# Mutating a nanobody against the UPF0102 protein ZBT109_0891

The target was the UPF0102 protein ZBT109_0891 from Pseudomonadota: MGTLPARPSDTGPAHISVVTPPPLPAPRGRALGQRMETLACRYLERHGLQLRTRNHHARYGELDLVMTDRDTCVFVEVRYRQHSQHGSPFDSVTPRKQQRLILAAQHYLMQHALDMPCRFDIIGLSGTVQAPDITWMRHAFDAC

The starting nanobody, numbered sequentially along its chain, was: EVQLVESGGGLVQAGGSLRLSCVASGITFGNHAMAWYRQPPGNERDWVATIFMSFTVYADSVKGRFTVSRDNAKNTLYLQMNSLEPEDTATYYCWDFLNEIWGQGTLVTVSS

Predicted complex (target, then binder):
Amino acid sequence: MGTLPARPSDTGPAHISVVTPPPLPAPRGRALGQRMETLACRYLERHGLQLRTRNHHARYGELDLVMTDRDTCVFVEVRYRQHSQHGSPFDSVTPRKQQRLILAAQHYLMQHALDMPCRFDIIGLSGTVQAPDITWMRHAFDAC
Amino acid sequence: EVQLVESGGGLVQAGGSLRLSCVASGITFGNHAMAWYRQPPGNERDWVATIFMSFTVYADSVKGRFTVSRDNAKNTLYLQMNSLEPEDTATYYCWDFLNEIWGQGTLVTVSS
Repeated sequence: MGTLPARPSDTGPAHISVVTPPPLPAPRGRALGQRMETLACRYLERHGLQLRTRNHHARYGELDLVMTDRDTCVFVEVRYRQHSQHGSPFDSVTPRKQQRLILAAQHYLMQHALDMPCRFDIIGLSGTVQAPDITWMRHAFDAC
Repeated sequence: EVQLVESGGGLVQAGGSLRLSCVASGITFGNHAMAWYRQPPGNERDWVATIFMSFTVYADSVKGRFTVSRDNAKNTLYLQMNSLEPEDTATYYCWDFLNEIWGQGTLVTVSS
């Protein structure tokens, strides 16, 4: 069983740079992301939404927040932007990411036997945990 | 037994349009996430578009030119292809994410 071309590692990179950059204290980046999701969740709750699930894992993708807005199931992508352009934290959820979100939503609805309308929203955050700027884009994937 | 059958392929001049169909039998796919893929001659299958309920997503190479839709009463998925380019030449397949099945494919040839 010779070497397989499917492993570029045999061209050297995996043996030379198998070390991902040393993890910075993992809680810093992960903790910030979790705090931003918590801020987004609280923001949506203040606007009348109820939390169903955080960080749903599915075969094809993950969902940051799953909420209920009256009779609608709302799948929320949380985006933290340190380099916000003027006006749009919402540009470019890539088509692959959108596909993954859609497939994760299918998994969630099937797993929970839900037969209800649904939508996708984006919460964009910038600023600090203590003074966040929060932007809520409803129906984020219905705009062509 | 679930089956997917594509149709509507053919030869078309660049700039032209075609509408592909994918008919499902053996199951009602109304809520299923469905996709179109294409395989250019001598290449691997590439994703084209996905539909789930009313949500649609397109690969960048086809966005604005192709439209995926479905008619749940006919158990049929559609791909409307406009402004076709020679690079769109491929065998087009539909895919059901829930049942994990492919159709047999329909050939689209776009001539210069």

Every structure here, and every gain, loss or tie in binding, was computed rather than measured.

1. The first variant was S54R/E100D. The binder's S54, in CDR2, had no steady target contact, while E100, in CDR3, formed a salt bridge with target R59. Predicted binding improved, and this became the parent sequence, the best design so far. R54 hydrogen-bonded to the backbone of target C118 and formed a salt bridge with D142, while the shorter D100 lost the bridge to R59. The arginine's reach and charge probably helped, though neither mutation was tested alone.

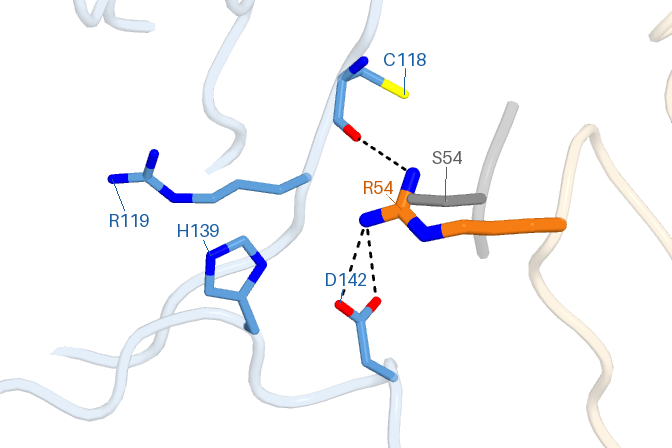
S54R beside target C118, R119, H139 and D142, with the old side chain in gray, the new one in orange and target residues in blue. Here and below, any dashes link polar atoms that lie close in one sampled model; a bond that most other predictions lack is treated as absent in the text.

2. F52K replaced a CDR2 ring that rested against target I102, Q106 and C118. Against the parent sequence, modelled binding was far weaker, and the mutation was dropped. No reliable pose emerged. Lysine probably suited this largely nonpolar patch poorly, bringing a charge and no broad face for packing.

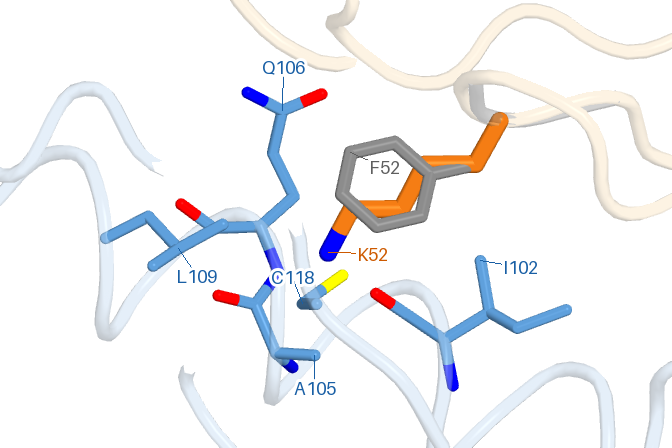
F52K overlaid on the parent's pose, near target I102, Q106, L109 and C118.

3. F52S/W95F changed the same ring along with the binder's W95, a CDR3 residue lying against target L103. Expected binding was greatly diminished, so the parent sequence stayed. The complex again could not be modelled with confidence. A small, polar serine would leave the patch around target I102 uncovered, although W95F may have contributed too.

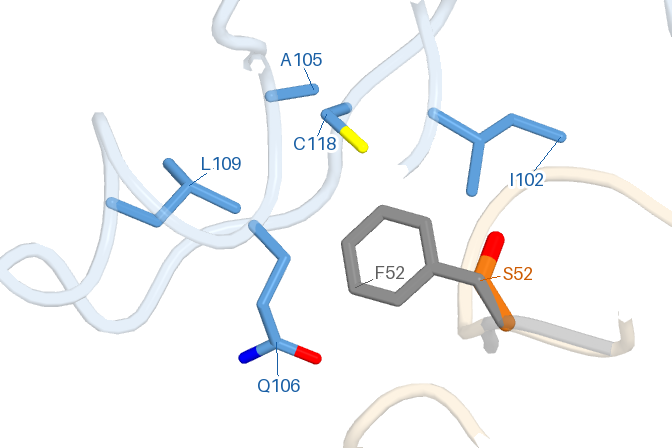
F52S overlaid on the parent's pose, near target I102, Q106, L109 and C118.

4. Next came T50I/F55W, both in CDR2. T50 touched and hydrogen-bonded to target Q99, and F55 packed against target C118, F120 and F141. Predicted affinity was roughly maintained, and neither mutation was kept. I50 traded the hydrogen bond for contact with target I102 and L103, while W55 added contact with target R119 and a hydrogen bond to D142. The binder's F52 and V57 lost some packing, so gains and losses may have cancelled.

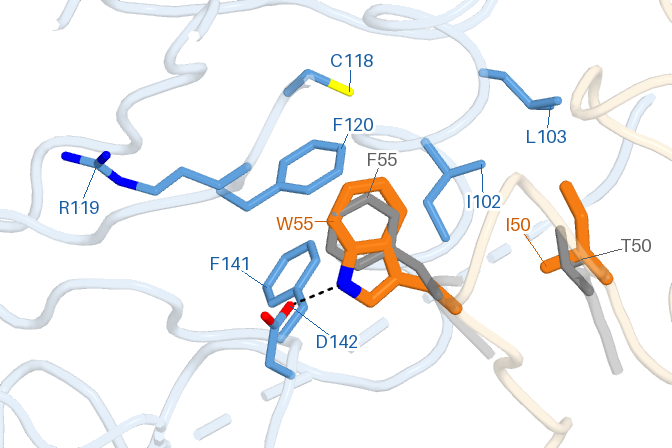
T50I/F55W with target I102, L103, C118, R119, F120, F141 and D142.

5. N31I/T50R altered N31, a CDR1 residue that only grazed target Q106, and T50, the partner of target Q99. Computed binding fell far below that of the parent sequence, and the pair was discarded. There was no dependable pose to inspect. Since position 50 had accepted isoleucine, a long, charged arginine may have been too much for the space, but N31I could share the blame.

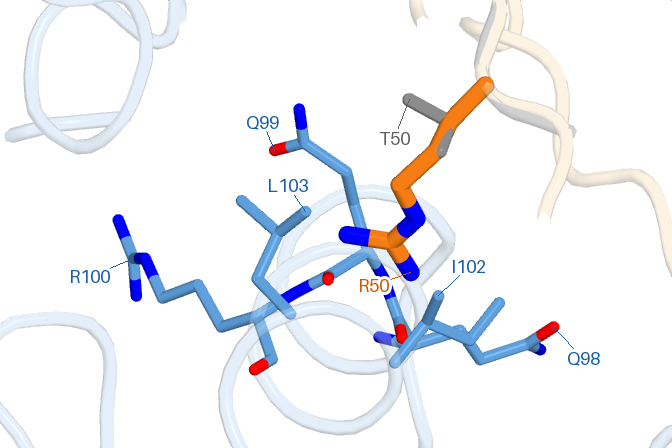
T50R overlaid on the parent's pose, near target Q98, Q99, I102 and L103.

6. Consider M53F/F97K. The binder's M53, in CDR2, touched target C118, and F97, in CDR3, lay against target Y60, L103 and Q106. This pair sharply worsened predicted binding and was not kept. The binder's placement became uncertain. A rigid ring at 53 or a charge beside target L103 could have been responsible, and the variant did not separate the two.

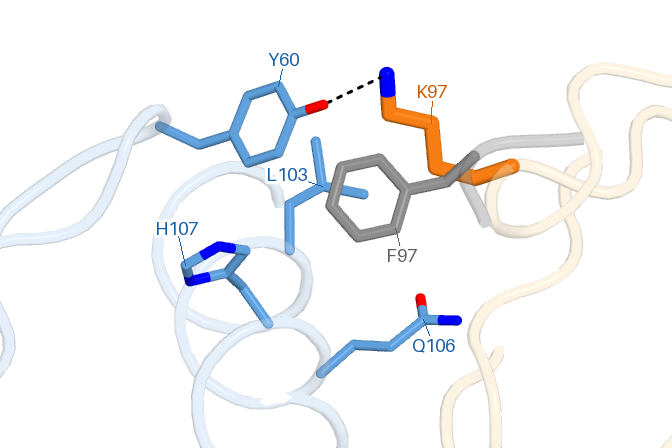
F97K with target Y60, L103, Q106 and H107.

7. F52L/Y58T changed the ring over target I102, Q106 and C118, plus the binder's Y58, which only brushed target P95. Compared with the parent sequence, modelled binding was much weaker, so both mutations were dropped. L52 still met target I102 and Q106 but not C118, and the binder's R54 lost its hydrogen bond to the C118 backbone. T58 remained peripheral. The likely lesson was that position 52 needed aromatic breadth as well as hydrophobicity.

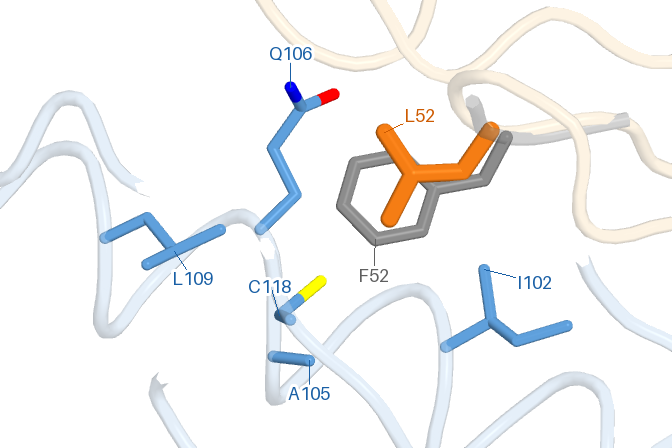
F52L with target I102, A105, Q106, L109 and C118.

8. Y58F/F97G removed the hydroxyl from the binder's Y58, at the fringe near target P95, and the ring that met target Y60, L103 and Q106. Expected binding was essentially unaltered, and the parent sequence stood. F58 stayed marginal, G97 hardly reached the target, and R54 lost its backbone hydrogen bond, while the binder's D100 gained a salt bridge with target R59. That bridge may have compensated, but the contacts did not fully explain the tie. The ring at 97 appeared dispensable here.

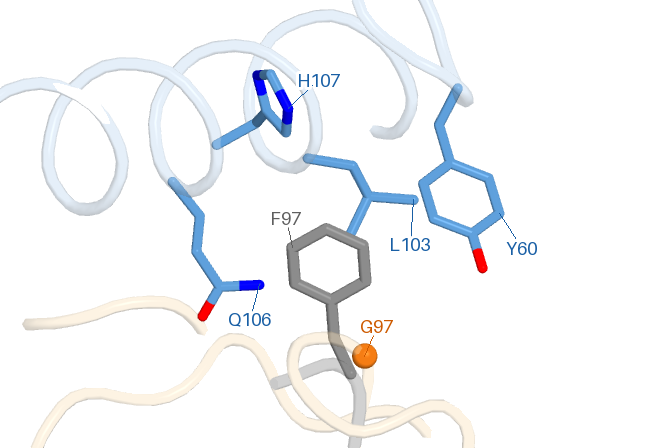
F97G with target Y60, L103, Q106 and H107.

9. N31T/F52V put small, branched side chains in place of N31, at the edge of target Q106, and F52, over target I102, Q106 and C118. Predicted affinity worsened greatly, and the variant was set aside. No convincing pose was found. Valine was probably too short to cover the patch, in keeping with the other replacements of F52, although N31T's share was unknown.

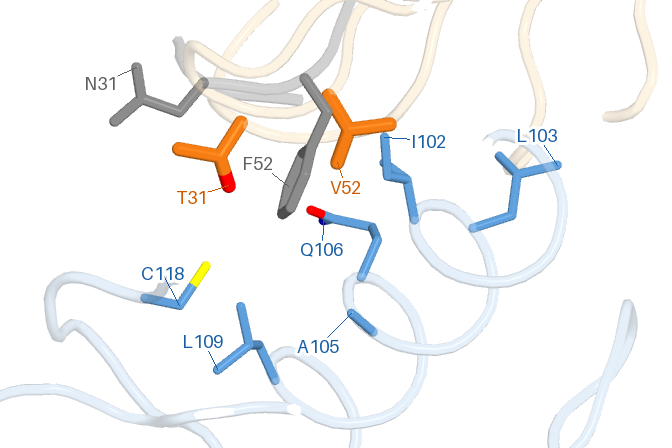
N31T/F52V with target I102, L103, A105, Q106, L109 and C118.

10. M53R changed only the CDR2 methionine that rested on target C118. Computed binding rose above that of the parent sequence, and the mutation was carried forward. R53 kept the C118 contact and added a hydrogen bond to the backbone of target M116. Arginine likely suited the site because its long stem could pack like methionine while its tip donated a hydrogen bond.

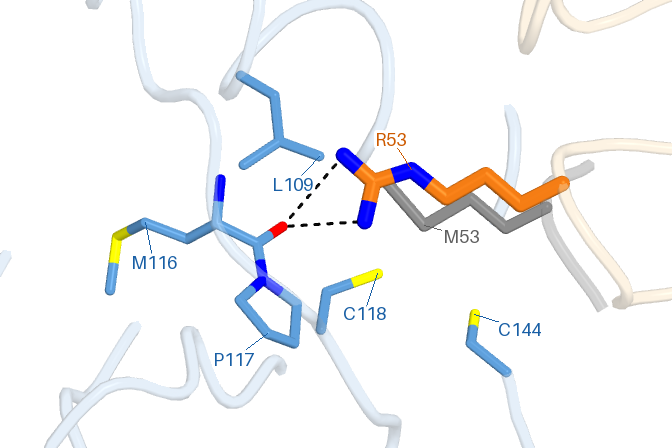
M53R with target L109, M116, P117, C118 and C144.

11. Consider R53M/F97Y, which reversed that mutation at target M116 and C118 and added a hydroxyl to the ring facing target Y60, L103 and Q106. Predicted binding worsened, and R53 and F97 stayed. M53 lacked the hydrogen bond to target M116. Y97 packed against target Y60, L103 and H107 and made a backbone hydrogen bond with R59, while the binder's L98 lost touch with target Q106. Losing the arginine was the simplest explanation, and the tyrosine did not make up for it.

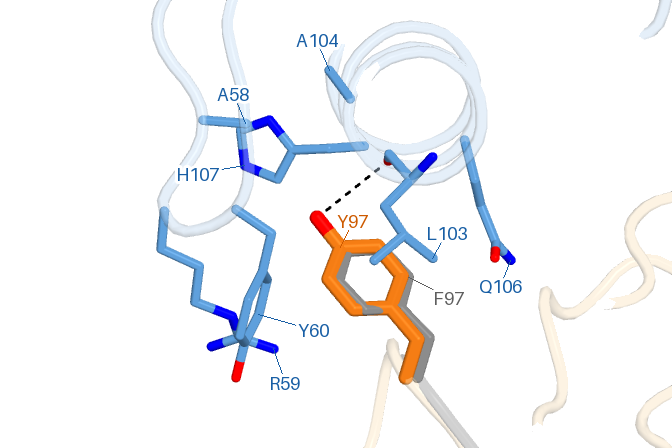
F97Y with target R59, Y60, L103, Q106 and H107.

12. F52W/F55Y altered two CDR2 rings. In this parent sequence, F52 touched target I102 and Q106, and F55 touched target C118, F120 and F141. Modelled binding was stronger, and both mutations were kept. W52 spread across the target's helix at I102, A105, Q106 and L109 and reached strand residues C118 and F120. Y55 packed against target I102, F120, F141 and D142 and hydrogen-bonded to D142 and the C118 backbone. The binder's N31 also gained a backbone hydrogen bond to target Q106. Broader packing and a well-placed hydroxyl were both plausible contributors.

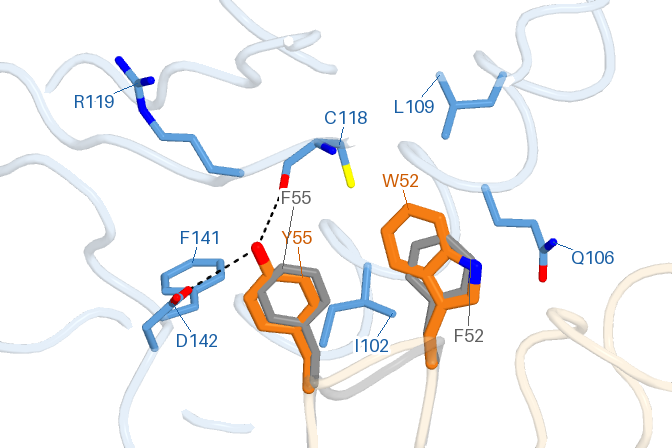
F52W/F55Y with target I102, Q106, L109, C118, F141 and D142, the earlier binder overlaid on the new pose.

13. Y58I/W95L replaced the binder's Y58, still barely in reach of target P95, and W95, which lay against target Y60 and L103. Expected binding was about unchanged, and the parent sequence was retained. I58 stayed on the fringe, L95 made no steady contact, and the binder's D60 picked up target P95. Although a few other contacts faded, neither original ring seemed essential.

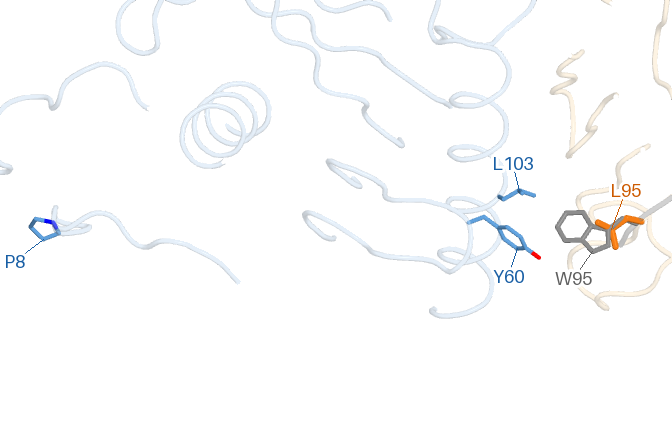
W95L with target P8, Y60 and L103.

14. Y55F/D100F removed two polar groups. Y55 hydrogen-bonded to target C118 and D142, and D100 by now formed salt bridges with target R7 and R59. Predicted affinity worsened, so neither mutation was adopted. F55 still packed but made no hydrogen bonds, and F100 leaned on target R59 and Y60 without pairing any charges. Nonpolar contact apparently could not replace the polar links, though either mutation might have dominated.

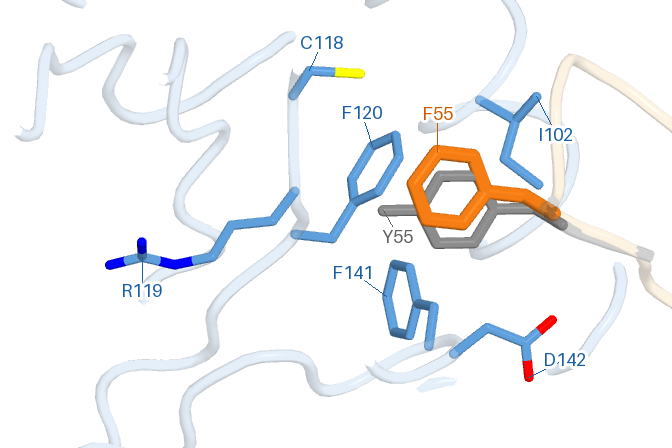
Y55F with target I102, C118, F120, F141 and D142.

15. N31V changed the CDR1 residue whose backbone hydrogen-bonded to target Q106. Computed binding went down relative to the parent sequence, and N31 was kept. V31 lost the bond and only skimmed target Q106. Because that bond involved the backbone, the effect was probably indirect, with the branched valine perhaps shifting the loop.

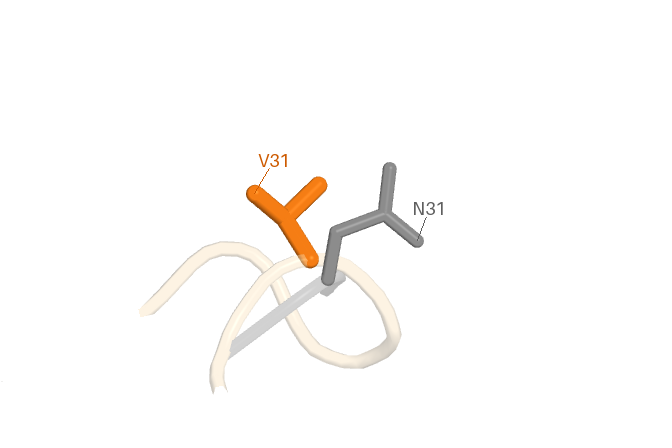
Close-up of N31V, with no target residue near enough to be drawn.

The best design overall came from variant 12 and carried F52W/M53R/S54R/F55Y/E100D. It was predicted to bind far better than the starting nanobody, with a confidently modelled interface. Its sequence was: EVQLVESGGGLVQAGGSLRLSCVASGITFGNHAMAWYRQPPGNERDWVATIWRRYTVYADSVKGRFTVSRDNAKNTLYLQMNSLEPEDTATYYCWDFLNDIWGQGTLVTVSS

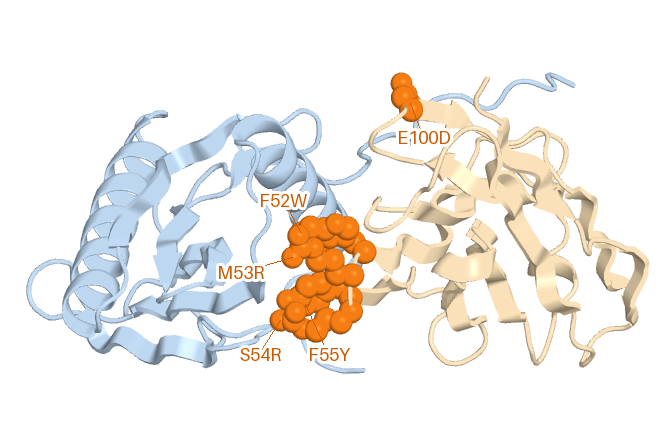
The final complex, with the target in pale blue, the binder in pale orange and the side chains that differ from the start as orange spheres.

The predictions favored an interface carried by CDR2, spanning the target's helix around I102 to L109 and its strand at C118 to F120. Binder position 52 wanted a large aromatic, with tryptophan in the best design. Arginine suited 53, reaching the backbone of target M116, and 54, meeting target C118 and D142. At 55, the favored tyrosine combined packing on target F120 and F141 with hydrogen bonds. Around this core, the models supported keeping N31 near target Q106, a compact residue at 50 beside target Q99, and an acidic residue at 100 facing target R7 and R59.

Binder positions 58, 95 and 97 looked more forgiving, since each accepted at least one substitution in a paired variant. The clearest things to avoid were small, aliphatic or charged side chains at 52, followed by valine at 31. Arginine at 50, phenylalanine at 53 and lysine at 97 were also suspect, though each appeared only alongside another mutation.